# Side-chain choices in a minibinder for a Herpotrichiellaceae sulfurtransferase

The target, a sulfurtransferase from Herpotrichiellaceae: MPLRQPKRHFTTSWSAQKDESSSFSSSAQQSRLYTFDDVQSLSSAPSPNRILIDVREPSELQATGKIPNSKNLPITSAADGFFLPADEFEERFGFEKPGKEDEVIFYCKAGVRSRAAARLASQAGFGGTVGEFPGSWVEWSDKGGEVERVK

The starting 69-residue minibinder: RYYALIWRRGGDFYDLIVPASRADPQDVRVFRELARLLRSLGIPVFVVEDASDEELEELLRRMERFARQ

This is the structural model for those sequences.
């Protein structure tokens, strides 16, 4: 158990959701949360239907590197990409647009942008199953994860 | 203190709630860009910047009442 108080301590949120939460947040909050170890396994044994996506801007990847085998969909500059037809998506971003059989796992620097990406993906039907690595680059780097240089 | 976006599509609610201590300026920009994108798609979005715990709790209660209608 990672710690005893990582939530916004929204017992309030939790309490309020006990009676009505399934209608309020049920589909919007179904992202799977991945740990460092989960992402390390996924990165070292990539699969065509489980796609790790870095949503940072390209200059950030150039400065730090990225998690090995991850793709880039820059959410700040290219959030409309979630809504592109598959052929336009691939032309613009250089990888196949995830389909309904695919799991997409988002990460960013510190978990904020990746949560936004997960919400957009759910709304746009981007991929089939949506996941997040909330610790993102900061946790990856802090724990000594392997770095793929970019360029 | 918190940044929050909450919106509704197709009977579902979506939320993005982040402690302000975790949101650097680029993260704050994503909140605004996402709100702009959603509004351009005709989706009303509730935006709260730098909200206290109590303000966020009140917003969530109001959204739950709205959802019952």

The site centred on a helical stretch of the target from Val112 to Gln123. The binder's first two strands met Arg119 and Gln123, while its first helix lay across Thr76 and a hydrophobic patch formed by Ala79, Phe83 and Leu120. Binder Asp24 and Asp27 made salt bridges with target Lys109 and Arg113, respectively.

Every structure and binding outcome described here was computed rather than measured. Each trial edited the baseline, meaning the best design up to that point.

## The strands and the first helix

Trial 1 was Phe13Pro/Gln26Gly. Binder Phe13, in the second strand, had grazed target Ala28, and Gln26, in the first helix, had rested against target Arg113. Predicted affinity was essentially unchanged, and the baseline stayed. In a shifted pose, Pro13 brushed target Ser26 and Gly26 brushed Thr76, suggesting that neither original side chain was essential.

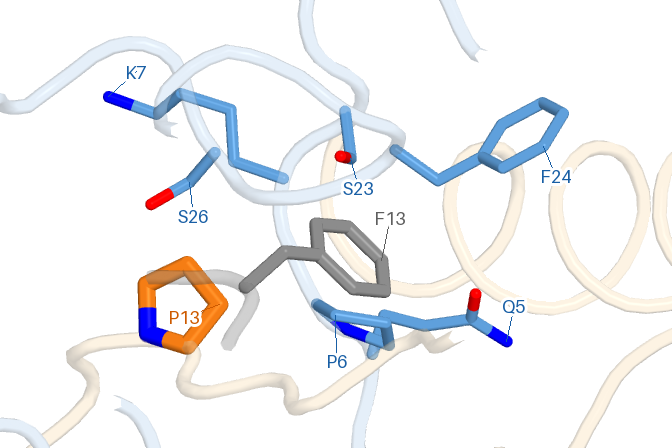
Phe13Pro, with the old side chain in gray, the new one in orange, and target residues including Phe24 and Ser26 in blue. In every panel, a dashed line is a polar contact in that particular model; the text follows the consensus of the predictions, so the two can differ.

Trial 2, Tyr2Phe/Ile17Glu, changed two strand residues that had no lasting contact with the target. The variant was a poorer predicted binder and could not be placed reliably. Glutamate suits a strand less well than isoleucine and may have unsettled the fold, but the two edits were not separated.

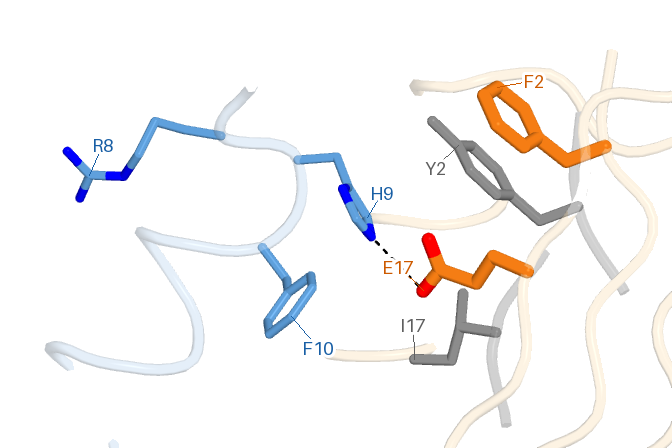
Tyr2Phe/Ile17Glu, shown with target Arg8, His9 and Phe10.

Trial 3 combined Trp7Thr/Val30His. Binder Trp7 had lain against target Arg119 and hydrogen-bonded to Gln123, while Val30 had touched target Thr76 and Arg113. Predicted affinity was far lower, and no dependable arrangement emerged. Threonine probably could not cover the surface that the indole had, and histidine may have crowded the helix contact. Either could account for the loss.

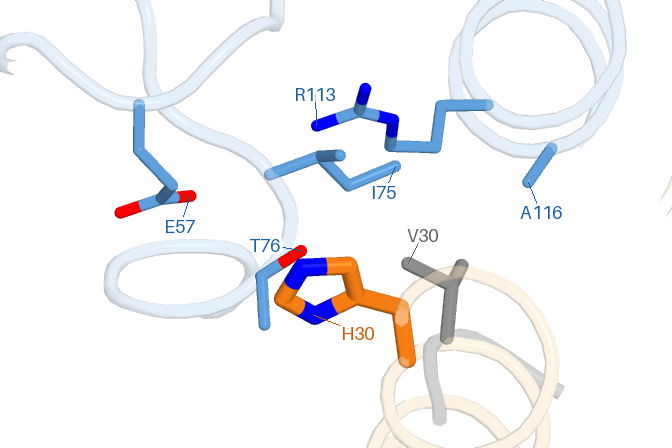
Val30His overlaid on the earlier pose, near target Thr76 and Arg113.

Trial 4 made the single edit Glu33Val, at a first-helix position with no persistent target partner. Predicted affinity was higher, and the variant became the baseline. Val33 lightly touched target Ile75, Thr76 and Ala79. As the pose shifted, binder Leu34 gained contact with target Ala116, and Val30 lost contact with Thr76. A small hydrophobic side chain probably suited this largely nonpolar surface better than a carboxylate.

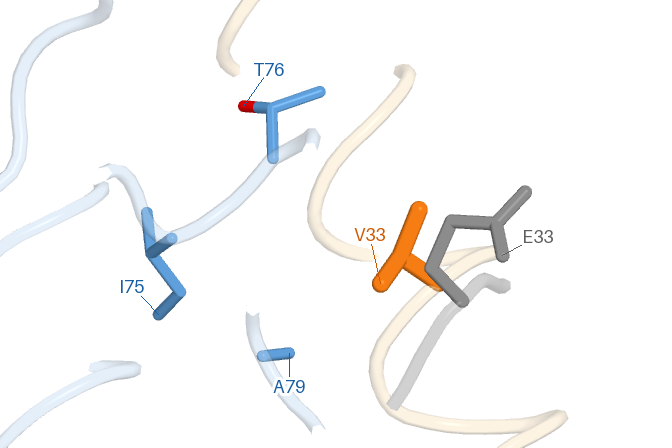
Glu33Val beside target Ile75, Thr76 and Ala79.

In trial 5, Ile17Gln/Asp27Arg, the isoleucine had no regular target contact, whereas the aspartate had touched target Val112 and paired with Arg113. The result was a much poorer predicted binder with no trustworthy pose. Replacing a salt bridge with two facing positive charges was a likely cause, although Gln17 may have contributed.

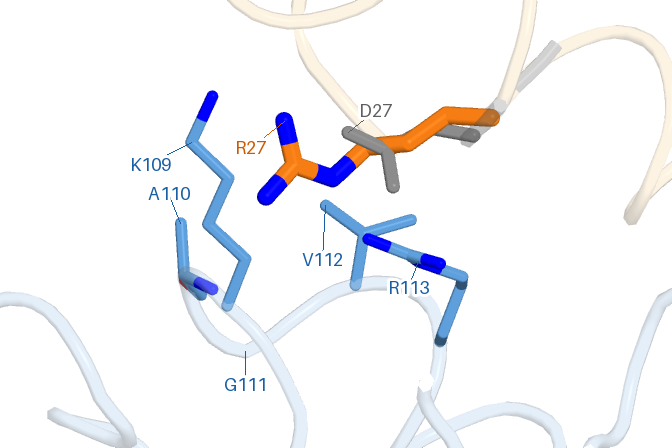
Asp27Arg overlaid on the earlier pose, with target Lys109, Val112 and Arg113.

## The edges of the site

Trial 6 introduced Asp53Val in the second helix, where the aspartate had made no sustained target contact. Predicted affinity stayed about level, and the edit was not kept. Val53 also lacked a partner. The pose shifted and binder Gln26 gained a hydrogen bond to target Glu60, without evident benefit.

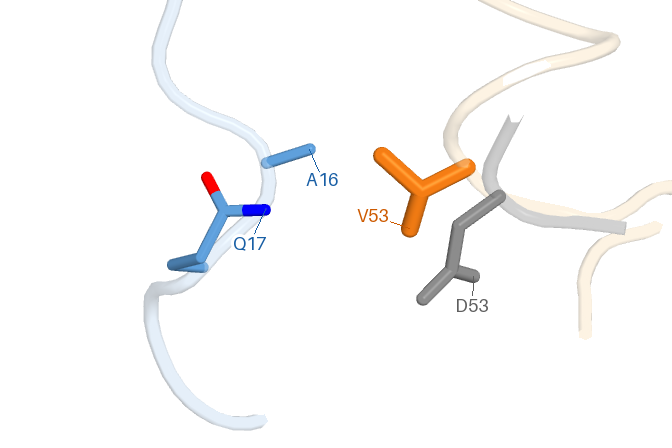
Asp53Val near target Ala16 and Gln17, with the old binder overlaid on the new pose.

Trial 7 was Arg9Asp/Leu41Arg. Binder Arg9 had touched target Gln123 and hydrogen-bonded to its backbone, and Leu41 had rested on target Phe83. This was a better predicted binder, so both edits were carried forward. In the adjusted pose, Asp9 hydrogen-bonded to Gln123 and Arg41 retained the Phe83 contact. Aspartate may have suited the arginine-rich target helix, and arginine can lie along an aromatic ring, but neither edit could be credited alone.

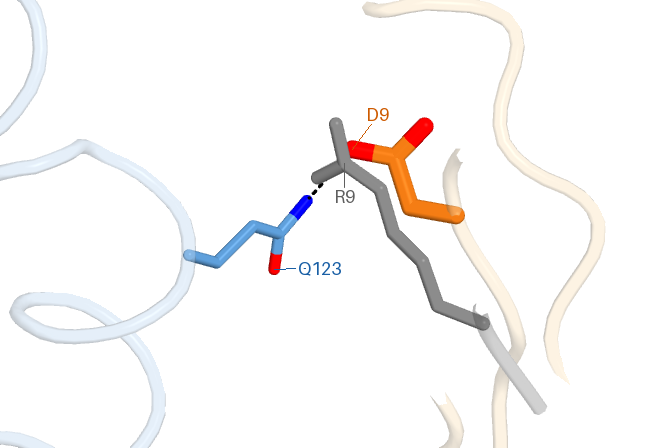
Arg9Asp next to target Gln123.

Trial 8 tested Tyr2Arg. By this stage, binder Tyr2 lay against Trp14 and Lys18 in the target's N-terminal segment. Predicted affinity was lower. Arg2 held neither contact, and in the altered pose binder Tyr14 reached target Ser122 while Gln26 stopped resting against Arg113. The tyrosine ring probably offered a surface that a flexible cation near Lys18 could not replace.

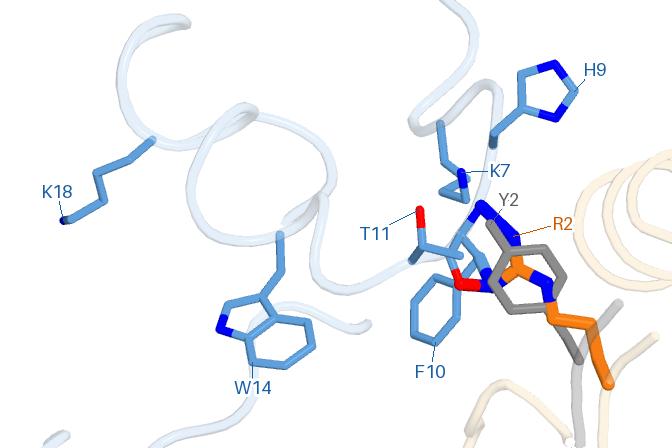
Tyr2Arg with target residues including Trp14 and Lys18.

Trial 9, Leu38Ala, shortened a first-helix residue that had only skimmed target Gln123. It gave a poorer predicted binder. Ala38 made no lasting contact, binder Asp9 lost its hydrogen bond to Gln123, and Tyr14 lost its contact there too. Target Ile75 now met binder Val30 instead of Leu34. These scattered changes suggested that Leu38 helped position its neighbours.

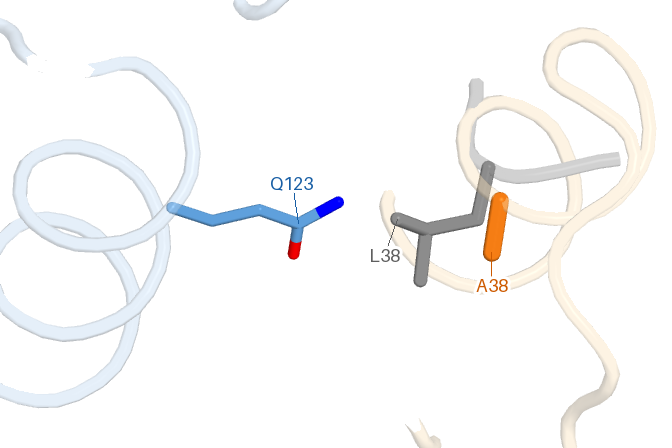
Leu38Ala near target Gln123.

Trial 10 was Gln26Tyr, replacing a glutamine that had both touched and hydrogen-bonded to target Arg113. Predicted affinity hardly moved, and the baseline was retained. Tyr26 spread over target Glu57, Glu60 and Arg113, while binder Leu60 lost contact with target Phe10. The ring's added surface may simply have offset the lost interactions.

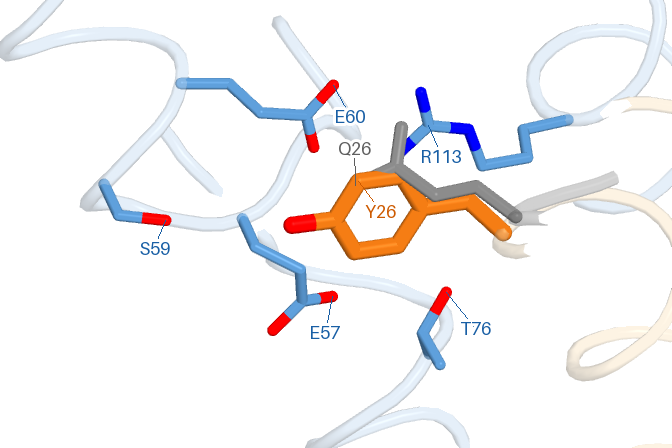
Gln26Tyr among target Glu57, Glu60 and Arg113.

Trial 11, Glu64Val, altered a second-helix residue lying against target Phe10. The variant was a comparable predicted binder and was set aside. Val64 touched target Phe10 and Thr11, so this position seemed able to use either a charged or a nonpolar side chain.

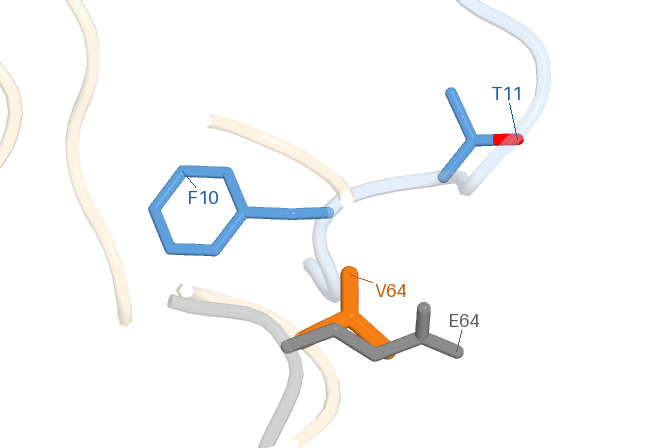
Glu64Val beside target Phe10 and Thr11.

## The hydrophobic face and the strands

Trial 12 paired Tyr2Arg/Leu16Ile. Binder Tyr2 had contacted target Trp14 and Lys18, and Leu16 had contacted Arg115 and Ala116. Predicted affinity was lower. Arg2 only grazed Lys18, while Ile16 touched Ala116 and Arg119. Because Tyr2Arg had been unfavourable alone, the result said little about Ile16.

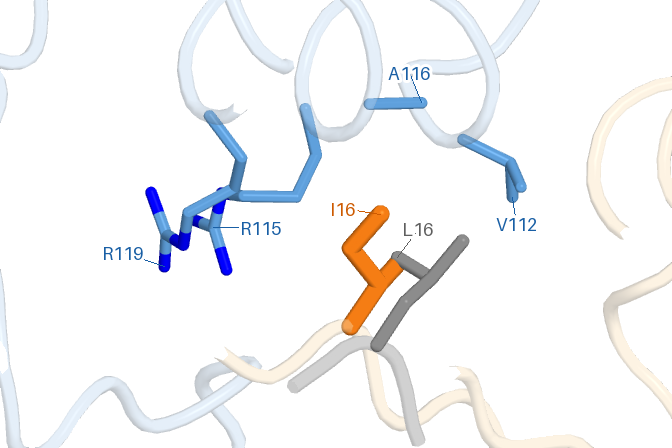
Leu16Ile with target Val112, Arg115, Ala116 and Arg119.

Trial 13, Tyr2Ile/Val33Tyr, replaced the same tyrosine along with the valine now resting on target Thr76. Predicted affinity was far lower, and the binder's placement became uncertain. A bulky ring at position 33 may not have fitted where valine did, and removing Tyr2 probably added to the cost.

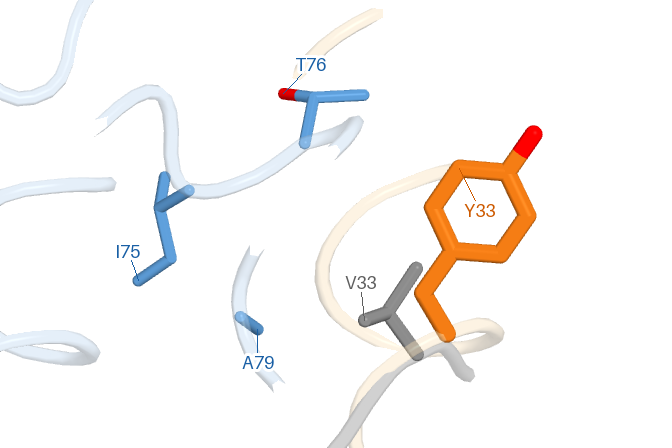
Val33Tyr near target Ile75, Thr76 and Ala79.

Trial 14 was Ile17Tyr/Arg41Glu. Binder Ile17 had made glancing contacts with target Trp14, Gln17 and Phe24, and Arg41 had lain against Phe83. The variant was a much poorer predicted binder, without a reliable pose. Glutamate may have been ill suited to Phe83 and nearby target Asp80, given that leucine and arginine had both been accommodated. Tyr17 may also have been too large.

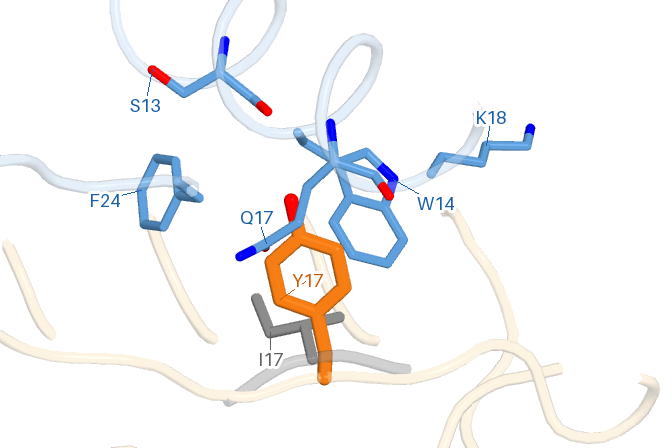
Ile17Tyr overlaid on the earlier pose, with target Trp14, Gln17 and Phe24.

Trial 15, Tyr2Lys/Leu37Met, changed the tyrosine beside target Trp14 and Lys18 and a leucine touching target Ala79, Asp80, Phe83 and Leu120. Predicted affinity was lower. Met37 kept the leucine's partners, but Lys2 held none, and binder Leu34 lost target Ile75. The pattern resembled Tyr2Arg, although a cost from methionine could not be excluded.

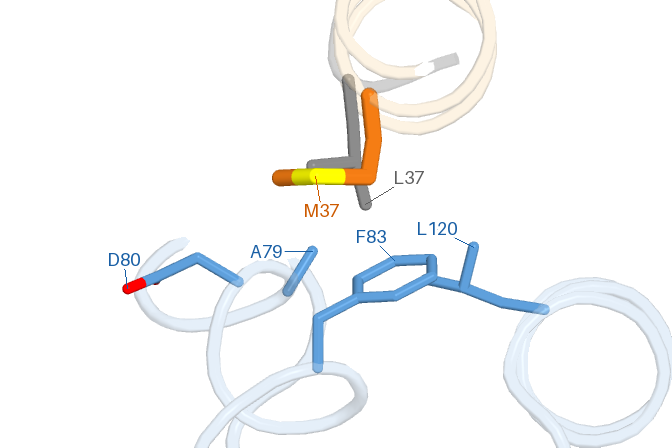
Leu37Met among target Ala79, Asp80, Phe83 and Leu120.

Trial 16, Tyr2Asp/Leu34Met, replaced that tyrosine and a leucine contacting target Ile75, Ala116 and Leu120. It produced a poorer predicted binder. Asp2 formed a salt bridge with target Lys18 but lacked the Trp14 contact, and Met34 kept Ala116 and Leu120 but lost Ile75. Binder Tyr14 and Val33 also parted from target Gln123 and Thr76, respectively. The new charge pair apparently did not repay the lost packing.

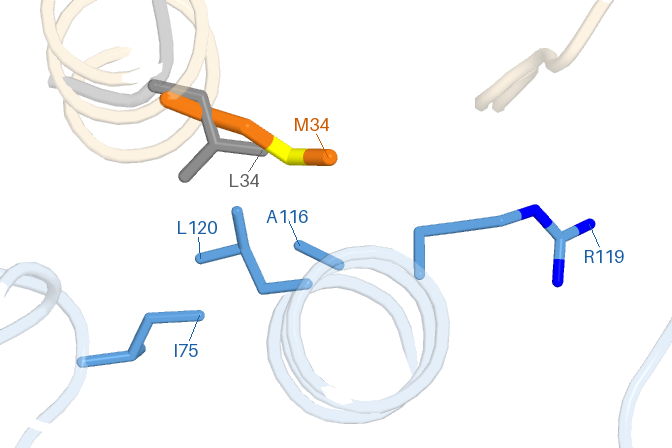
Leu34Met with target Ile75, Ala116 and Leu120.

## The target's N-terminal segment

Trial 17 made the edit Phe13Trp, where the phenylalanine had been lying against target Ser26. Predicted affinity was higher, and Trp13 joined the baseline. It contacted target Phe10, while binder Glu64 gained a contact with target His9. The larger ring probably found a better partner in an aromatic side chain than in a small polar one.

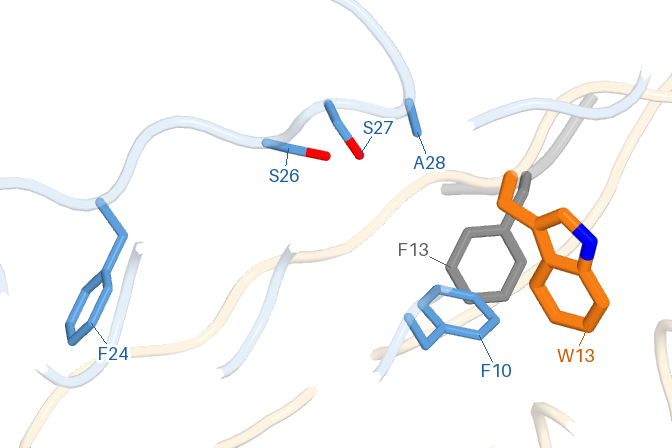
Phe13Trp near target Phe10, Phe24 and Ser26.

Trial 18 combined Asp12Arg/Met63Val. Binder Asp12 no longer had a consistent target partner, and Met63 touched target Phe10. The variant was a far better predicted binder, and both edits were kept. Arg12 reached target Ser27, and Val63 stayed against Phe10. Binder Asp15 and Ile17 gained contacts with target Thr12, although Asp53 lost a salt bridge to target Lys18. The longer Arg12 and smaller Val63 may have helped this segment settle along the second strand, but their shares were unresolved.

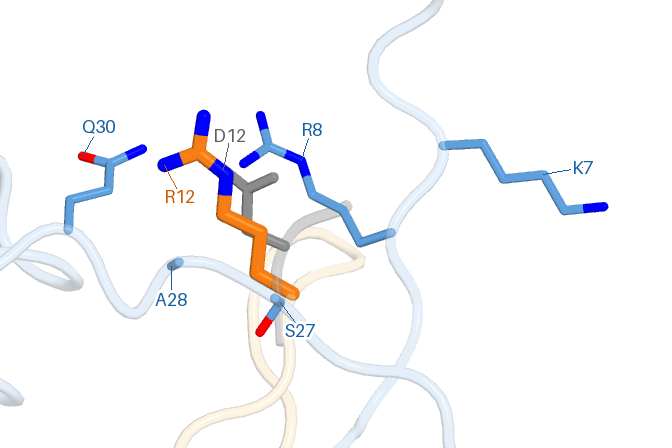
Asp12Arg with target residues including Ser27 and Ala28.

Trial 19, Glu57Gly, removed a second-helix side chain that had brushed target Trp14. Predicted affinity was much the same, and the baseline stood. Gly57 had no lasting contact. In the shifted pose, Trp14 met binder Ile6 instead of Leu56, and Asp15 and Ile17 left target Thr12. The contacts did not explain why these changes balanced.

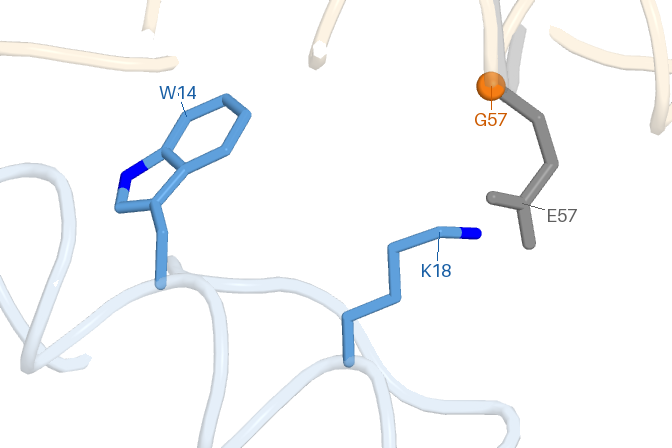
Glu57Gly near target Trp14 and Lys18.

## The whole interface

The best design was that of trial 18: RYYALIWRDGGRWYDLIVPASRADPQDVRVFRVLARLLRSRGIPVFVVEDASDEELEELLRRVERFARQ

It carried Arg9Asp/Asp12Arg/Phe13Trp/Glu33Val/Leu41Arg/Met63Val, and its predicted affinity was far higher than that of the start.

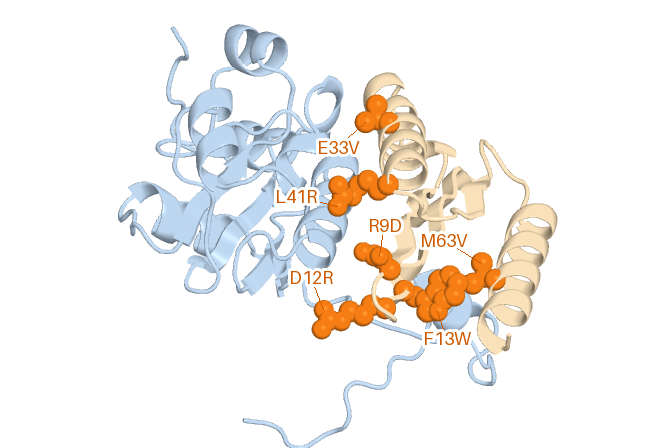
The final complex, with the target in pale blue, the binder in pale orange and the side chains that differ from the start as orange spheres.

The predictions favoured a first helix with a compact hydrophobic face. Binder Val33, Leu34 and Leu37 covered target Ile75, Thr76, Ala79, Phe83, Ala116 and Leu120, with Val30 against Arg113 and Leu38 apparently in support. Beside this face, acidic binder residues at 24 and 27 paired with target Lys109 and Arg113. On the strands, aromatic Trp7 and Tyr14 and aliphatic Leu16 and Val18 followed the target helix from Val112 to Gln123, though none was tested alone.

Against the target's N-terminal segment, the predictions favoured aromatic partners: binder Tyr2 for target Trp14, and binder Trp13 for target Phe10. Binder Asp9 with Arg41, and Arg12 with Val63, were supported only as pairs. Positions 26, 53, 57 and 64 tolerated the edits tried without benefiting.

The predictions argued most directly against putting arginine in place of Tyr2 or trimming Leu38 to alanine. Combined edits also suggested avoiding other replacements of Tyr2, a small residue at 7, polar or bulky replacements for Ile17, a positive charge at 27, rings at 30 or 33, and a negative charge at 41.